User: The target is a RusA-like resolvase: MTILTLDVPRPPMTANQQRSWHWRKVHQAKNLAETLVWAAAKQARIRPLTAPQTVSVVWYTPDARRRDTDALGPMLKASLDALVKSGVLVDDDSKHVTATSMAIELDRDRPRIEIHIQETP

The starting nanobody, numbered sequentially like the target, is: QVQLQESGGGLVQAGGSLRLSCAASGYTSSIVAMGWYRQAPGKEREFVAAITRGGTTFYADSVKGRFTISRDNAKNTVYLQMNSLKPEDTAVYYCAADSLYLDDVDEYWGQGTQVTVSS

A model of the two together, with the target as the first chain:
């Protein structure tokens, strides 16, 4: 299992924000999310993963505010796109990424986003 | 509430070098990435190079091997070393910074600095 860590307190954009923000801000947030994931992948120097993978996004939140887990939809999409662009994944179709998941956990001491990449059993 | 100030632009002959600087001031602790874009007359603004808070660098294919982005964290300043300049590198170069807050994302831009590469 490979874990990429983004040292940020939140995703650049939640699903609710994607629906409500002006298109230019949406584009900016997508680009930032991809950049952060791409940078983490390059820093980790991950070899290309050719076997089928599962990909999970976990947001460790800085507070206990109520949040829907599907708020991470845009972050998950940006993560998959960046993993393909960085060469970690061959492609993000169902043959190469067999499942995805999103989770929210509380961590007041170290808010962050983790991307978990695990070979499909 | 981030201000970006570029410097280092100018006129240079093809094959020459320039170093651009971008100093960030204000609420800089929220900045997660900084970089450079450029816009030639009649063209869309295009990405040139960026560096993340963690030090990872990105380059457009057209500048790889010729340009180097770096950062001085103590000065909140990003540099773009431009070597082997070509006439097609002629553009206004803009510094940009991405900021993440708990509730928002913002993008800040400098005023731009002209780089002109003569043949």
């Amino acid at each position: 299992m490979t874990i990429l860590t983004l040292d940020v307190p939140r995703p650049p954009m939640t699903a609710n924000q994607q629906r409500s923000w002006h298109w230019r801000k949406v584009h900016q947030a997508k680009n930032l999310a991809e950049t952060l994931v791409w940078a983490a992948a390059k820093q980790a120097r991950i070899r290309p993963l050719t076997a089928p993978q599962t990909v999970s996004v976990v947001w460790y939140t800085p507070d206990a505010r109520r949040r829907d887990t599907d708020a991470l939809g845009p972050m998950l999409k940006a993560s998959l796109d960046a993993l393909v662009k960085s060469g970690v994944l061959v492609d993000d179709d169902s043959k190469h990424v067999t499942a995805t998941s999103m989770a929210i956990e509380l961590d007041r001491d170290r808010p962050r986003i983790e991307i978990h990449i695990q070979e499909t059993p | 509430q981030v201000q970006l100030q570029e410097s280092g632009g100018g006129l240079v002959q093809a094959g020459g070098s320039l170093r651009l600087s971008c100093a960030a001031s204000g609420y800089t602790s929220s900045i997660v990435a900084m970089g450079w874009y450029r816009q030639a007359p009649g063209k869309e603004r295009e990405f040139v190079a960026a560096i993340t808070r963690g030090g990872t660098t990105f380059y457009a294919d057209s500048v790889k091997g010729r340009f180097t982005i770096s950062r001085d964290n103590a000065k909140n300043t990003v540099y773009l070393q431009m070597n082997s300049l070509k006439p097609e590198d002629t553009a206004v170069y803009y510094c940009a910074a991405d900021s993440l807050y708990l509730d928002d994302v913002d993008e800040y831009w400098g005023q731009g600095t002209q780089v002109t590469v003569s043949s």

Reply: All structures here are generated by a model, and the effects on binding are predicted from them rather than measured.

User: Would V32->L in the binder's CDR1 be a gain or a loss for binding?

Reply: A predicted loss. Binder V32 rests against a helical target residue that shares its number, L32. With leucine in its place, the binder has no reliable pose. Both side chains are hydrophobic, so the extra size or different branching is probably at fault.

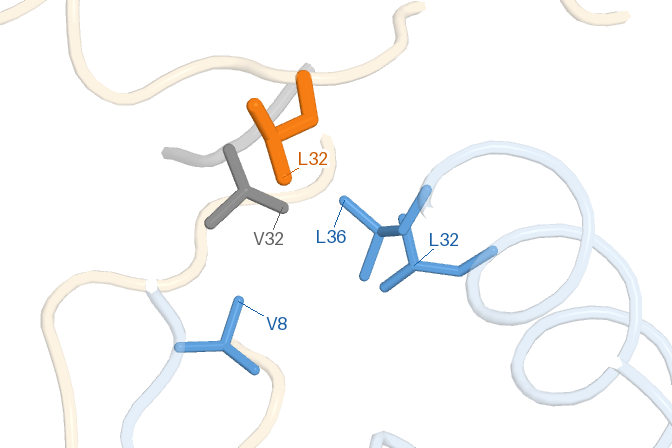
V32->L is shown near target V8, L32 and L36, with the old side chain gray, the new one orange and target residues blue. In every panel, a dashed line is a polar contact in that particular model; the text follows the consensus of the predictions, so the two can differ.

User: What is the expected outcome of F58->P in CDR2?

Reply: Likely improved binding, so this mutant becomes the reference. F58 lies against T35, W38 and A39 on a target helix. Proline keeps W38 and A39, while binder T56 gains contact with target Q43 and binder D106 loses a backbone hydrogen bond to target Q28. The compact, rigid ring may let CDR2 settle better along the helix.

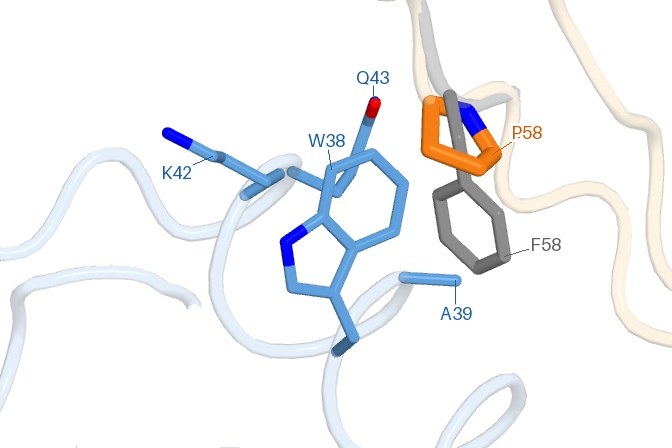
F58->P is shown with target W38, A39, K42 and Q43, the old binder laid onto the new pose.

User: True or false: P58->N would favor binding over the reference.

Reply: False; it is predicted to disfavor binding strongly. Proline offers a nonpolar ring to target W38 and A39, and the asparagine mutant cannot be placed with confidence. A polar amide on a freer backbone probably suits that patch poorly.

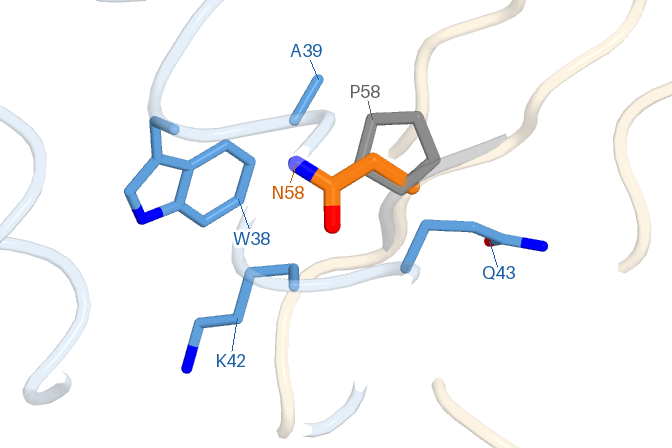
P58->N is shown with target W38, A39, K42 and Q43, the mutant laid onto the reference pose.

User: Is L100->F in CDR3 an upgrade?

Reply: No, it's a large predicted downgrade. L100 nestles against V8, R10 and P12 in a target loop, and no dependable pose emerges with phenylalanine. Hydrophobicity alone seems insufficient, perhaps because a broad, flat ring cannot fit where leucine does.

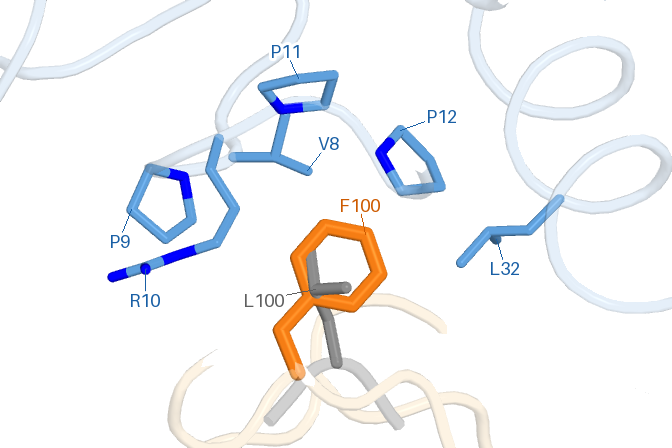
L100->F is shown with target V8, R10, P12 and L32.

User: Would E107->R in CDR3 be a gain or a loss?

Reply: Neither one, by prediction, so the reference keeps E107. Glutamate leans on target Q28, whereas arginine only grazes it. Reversing the charge and loosening that contact make little difference, which suggests that neither matters much here.

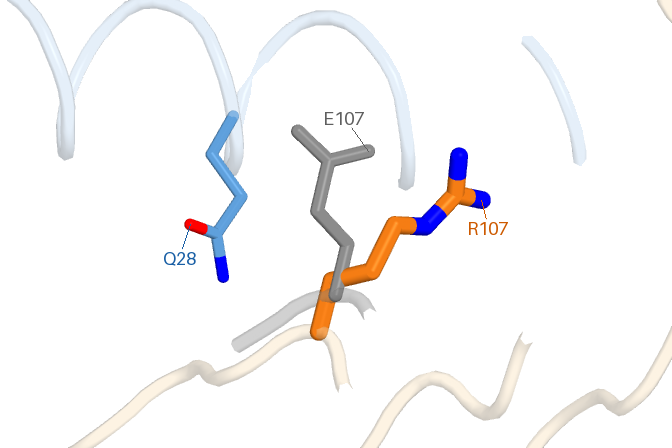
E107->R is shown beside target Q28.

User: Report the expected outcome of V32->K in the binder.

Reply: Binding is likely much impaired. In the reference, binder V32 touches target V8 and L32, both hydrophobic. Lysine yields no trustworthy pose, plausibly because it brings a long, charged side chain into a snug, nonpolar space.

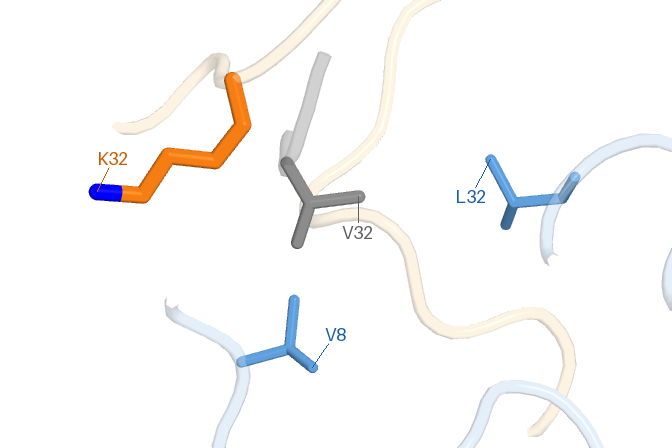
V32->K is shown with target V8 and L32.

User: True or false: L102->E in CDR3 would favor binding.

Reply: True, as predicted, and E102 joins P58 in the reference. Leucine makes a backbone hydrogen bond to target R10. Glutamate preserves it, and also lies against R65 in a target loop and forms a salt bridge with it. Pairing with that positive charge probably explains the gain.

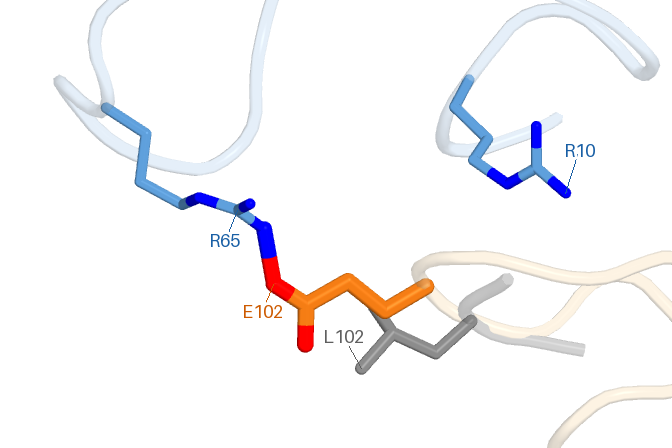
L102->E is shown with target R10 and R65.

User: Is L100->V an upgrade over this reference?

Reply: No, it's a steep downgrade in modelled binding. Leucine here reaches target V8, P12 and L32, while valine meets P9 and R10 instead. Target K25 also loses its contact with binder V105 and its salt bridge with binder D106. Valine seems too short to span the hydrophobic patch, and the rest of CDR3 may shift as a result.

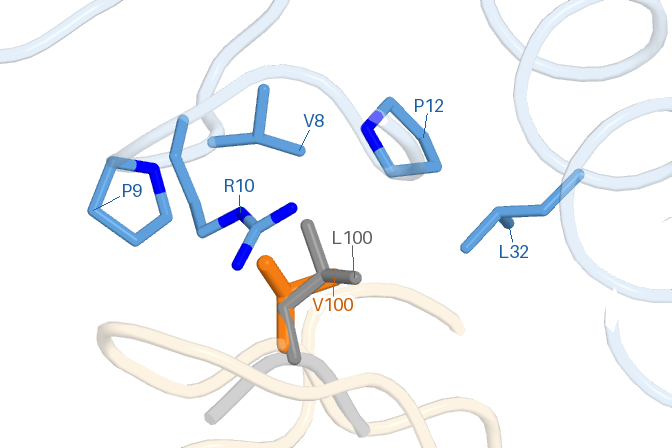
L100->V is shown with target V8, P9, R10, P12 and L32.

User: Would L100->E be a gain or a loss?

Reply: A large predicted loss. Leucine's fit against target V8, P12 and L32 gives way to an uncertain pose. Burying a carboxylate among those residues would probably strip away its water without supplying a compensating partner.

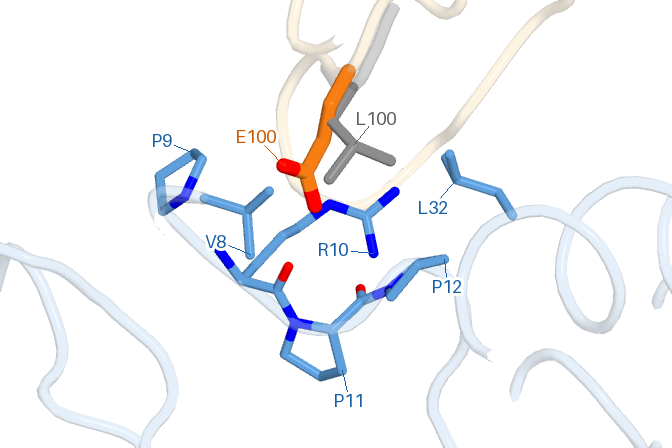
L100->E is shown with target V8, R10, P12 and L32, the mutant laid onto the reference pose.

User: What outcome is expected for L100->D?

Reply: Likely far weaker binding than the reference, again without a reliable pose. Aspartate is charged like glutamate but shorter, so it presumably cannot replace leucine's nonpolar contact with target V8, P12 and L32, even with the positive R10 nearby.

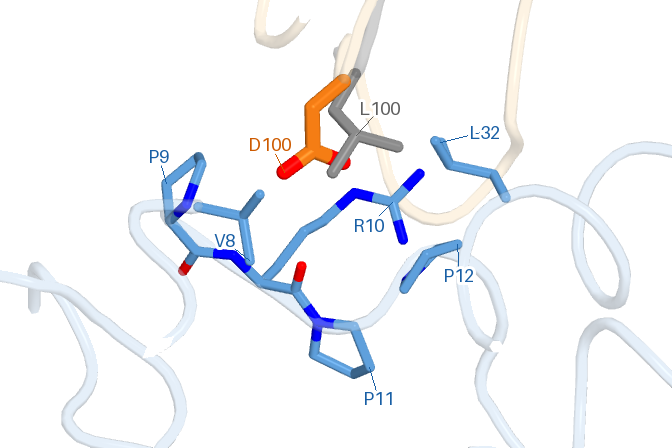
L100->D is shown with target V8, R10, P12 and L32, the mutant laid onto the reference pose.

User: True or false: with E102 in place, P58->F would favor binding.

Reply: False; it is expected to disfavor binding greatly. Phenylalanine adds target T35 to proline's W38 and A39 contacts, and binder D103 gains a salt bridge with target R65. However, binder T56 leaves target Q43, and binder D106 loses its salt bridge with target K25. The bulky ring may change how the whole binder sits, outweighing its wider local contact.

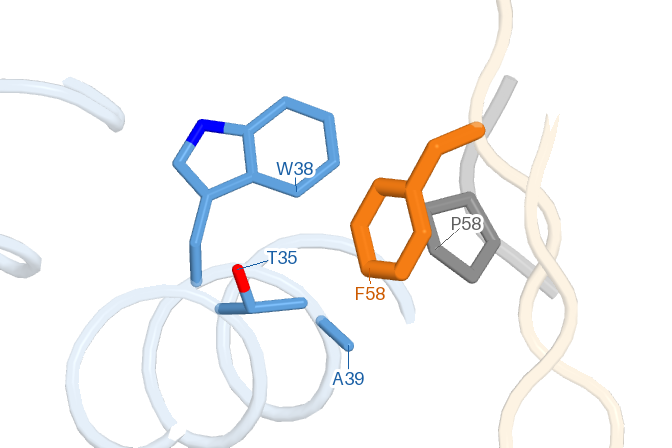
P58->F is shown with target T35, W38 and A39.

User: Is D103->I in CDR3 an upgrade?

Reply: No, it's a major predicted downgrade. D103 only brushes target R10, Q17 and W21, yet the isoleucine mutant has no convincing pose. Those light contacts don't explain the effect. One possibility is that a branched, hydrophobic residue disturbs the loop's shape.

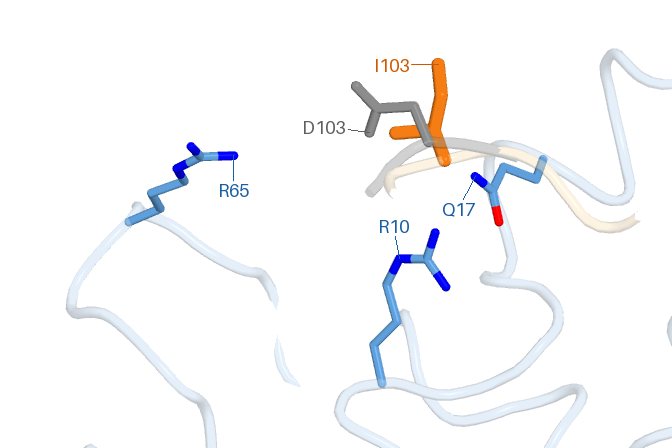
D103->I is shown with target R10, Q17 and R65.

User: Would E107->D be a gain or a loss?

Reply: A loss in computed binding. The shorter acid hardly reaches target Q28, which binder V105 now contacts. Binder Y101 and D104 lose their backbone hydrogen bonds to target R10, and binder E102 loses its salt bridge with target R65. Since arginine loosens the Q28 contact without penalty, these changes elsewhere in CDR3 are the likelier cause.

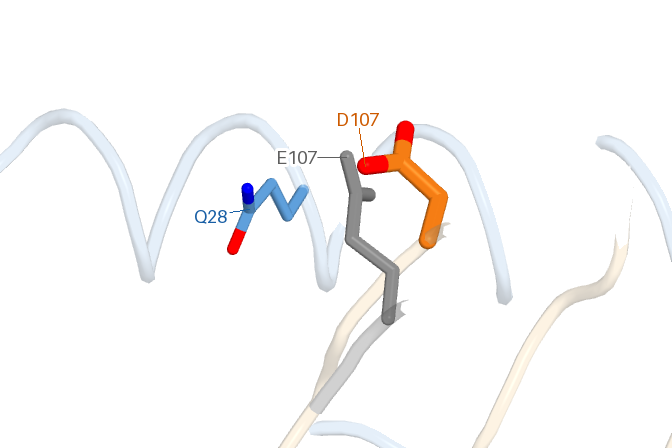
E107->D is shown beside target Q28.

User: Report the expected outcome of Y101->W in CDR3.

Reply: Likely comparable to the reference, so Y101 stays. Both residues make a backbone hydrogen bond to target R10. That bond doesn't involve the ring, which may be why either aromatic side chain serves.

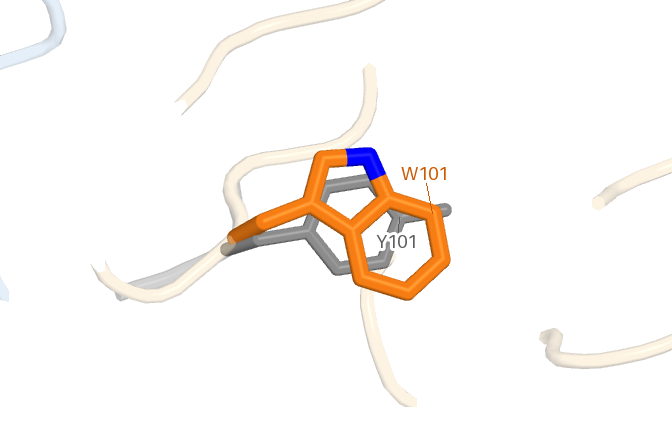
Y101->W is shown with no target residue close enough to be drawn.

User: True or false: A33->L in CDR1 would favor binding.

Reply: True, by a wide predicted margin, and L33 is carried into the reference. Alanine makes no lasting contact with the target, while leucine reaches target L32 and T35. The longer hydrophobic side chain probably fills an empty space against the helix.

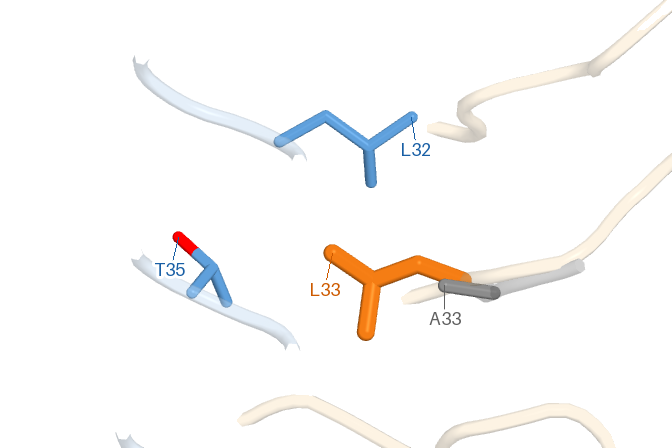
A33->L is shown with target L32 and T35.

User: Is Y59->V in CDR2 an upgrade?

Reply: No, it's predicted to be a sideways move, and Y59 is retained. Tyrosine and valine both merely skim target W38, so this side chain appears to contribute little to the interface.

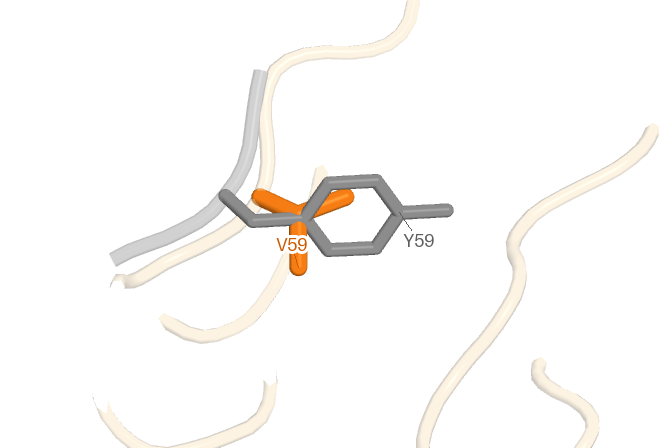
Y59->V is shown with no target residue near enough to be drawn.

User: Would D103->N be a gain or a loss?

Reply: Neither one is expected, so D103 remains. In the current reference, aspartate makes a backbone hydrogen bond to target Q17, while asparagine has only glancing contact with Q17 and W21. The bond and the charge both seem dispensable. Set beside isoleucine, this suggests that a small, polar side chain is what matters.

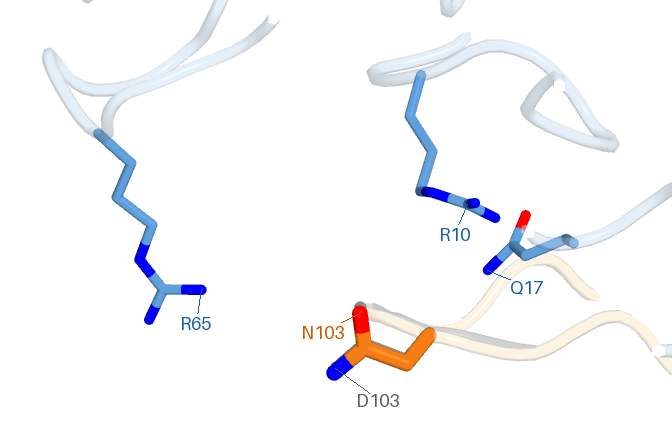
D103->N is shown with target R10, Q17 and R65.

User: Which design ranks best overall?

Reply: The one combining A33->L, F58->P and L102->E. It has a confidently modelled interface and is predicted to bind far better than the start. Its sequence is: QVQLQESGGGLVQAGGSLRLSCAASGYTSSIVLMGWYRQAPGKEREFVAAITRGGTTPYADSVKGRFTISRDNAKNTVYLQMNSLKPEDTAVYYCAADSLYEDDVDEYWGQGTQVTVSS

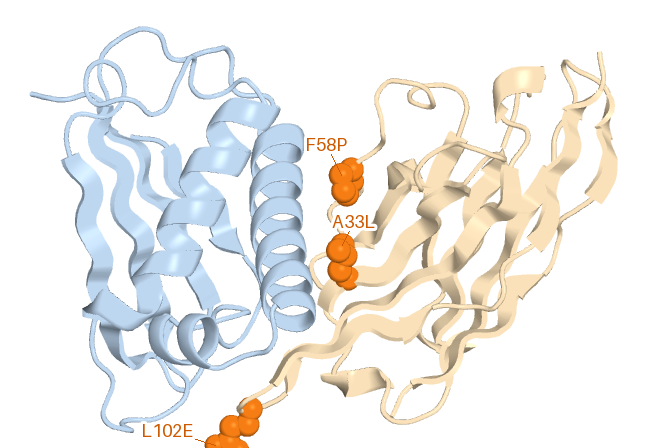
The whole final complex is shown with the target pale blue, the binder pale orange and the side chains that differ from the start as orange spheres.

User: What does this target want from a binder?

Reply: The predictions favor closely fitted hydrophobic side chains around target V8, P12, L32 and T35: valine at binder position 32 and leucine at 33 and 100. Further along the helix, they favor a compact proline at 58 against target W38 and A39, with binder T56 reaching target A39 and Q43.

Polar contacts complete the modelled interface. Binder Y101, E102 and D104 make backbone hydrogen bonds to target R10, and glutamate is favored at 102 for pairing with target R65. Binder D104 and D106 pair with target K25, and binder R53 with target D7, though no mutant tests those side chains.

The predictions argue against leucine or lysine at binder position 32, phenylalanine or asparagine at 58, an aromatic, shorter or acidic residue at 100, isoleucine at 103 and aspartate at 107. They tolerate V59, W101, N103 and R107 without favoring them.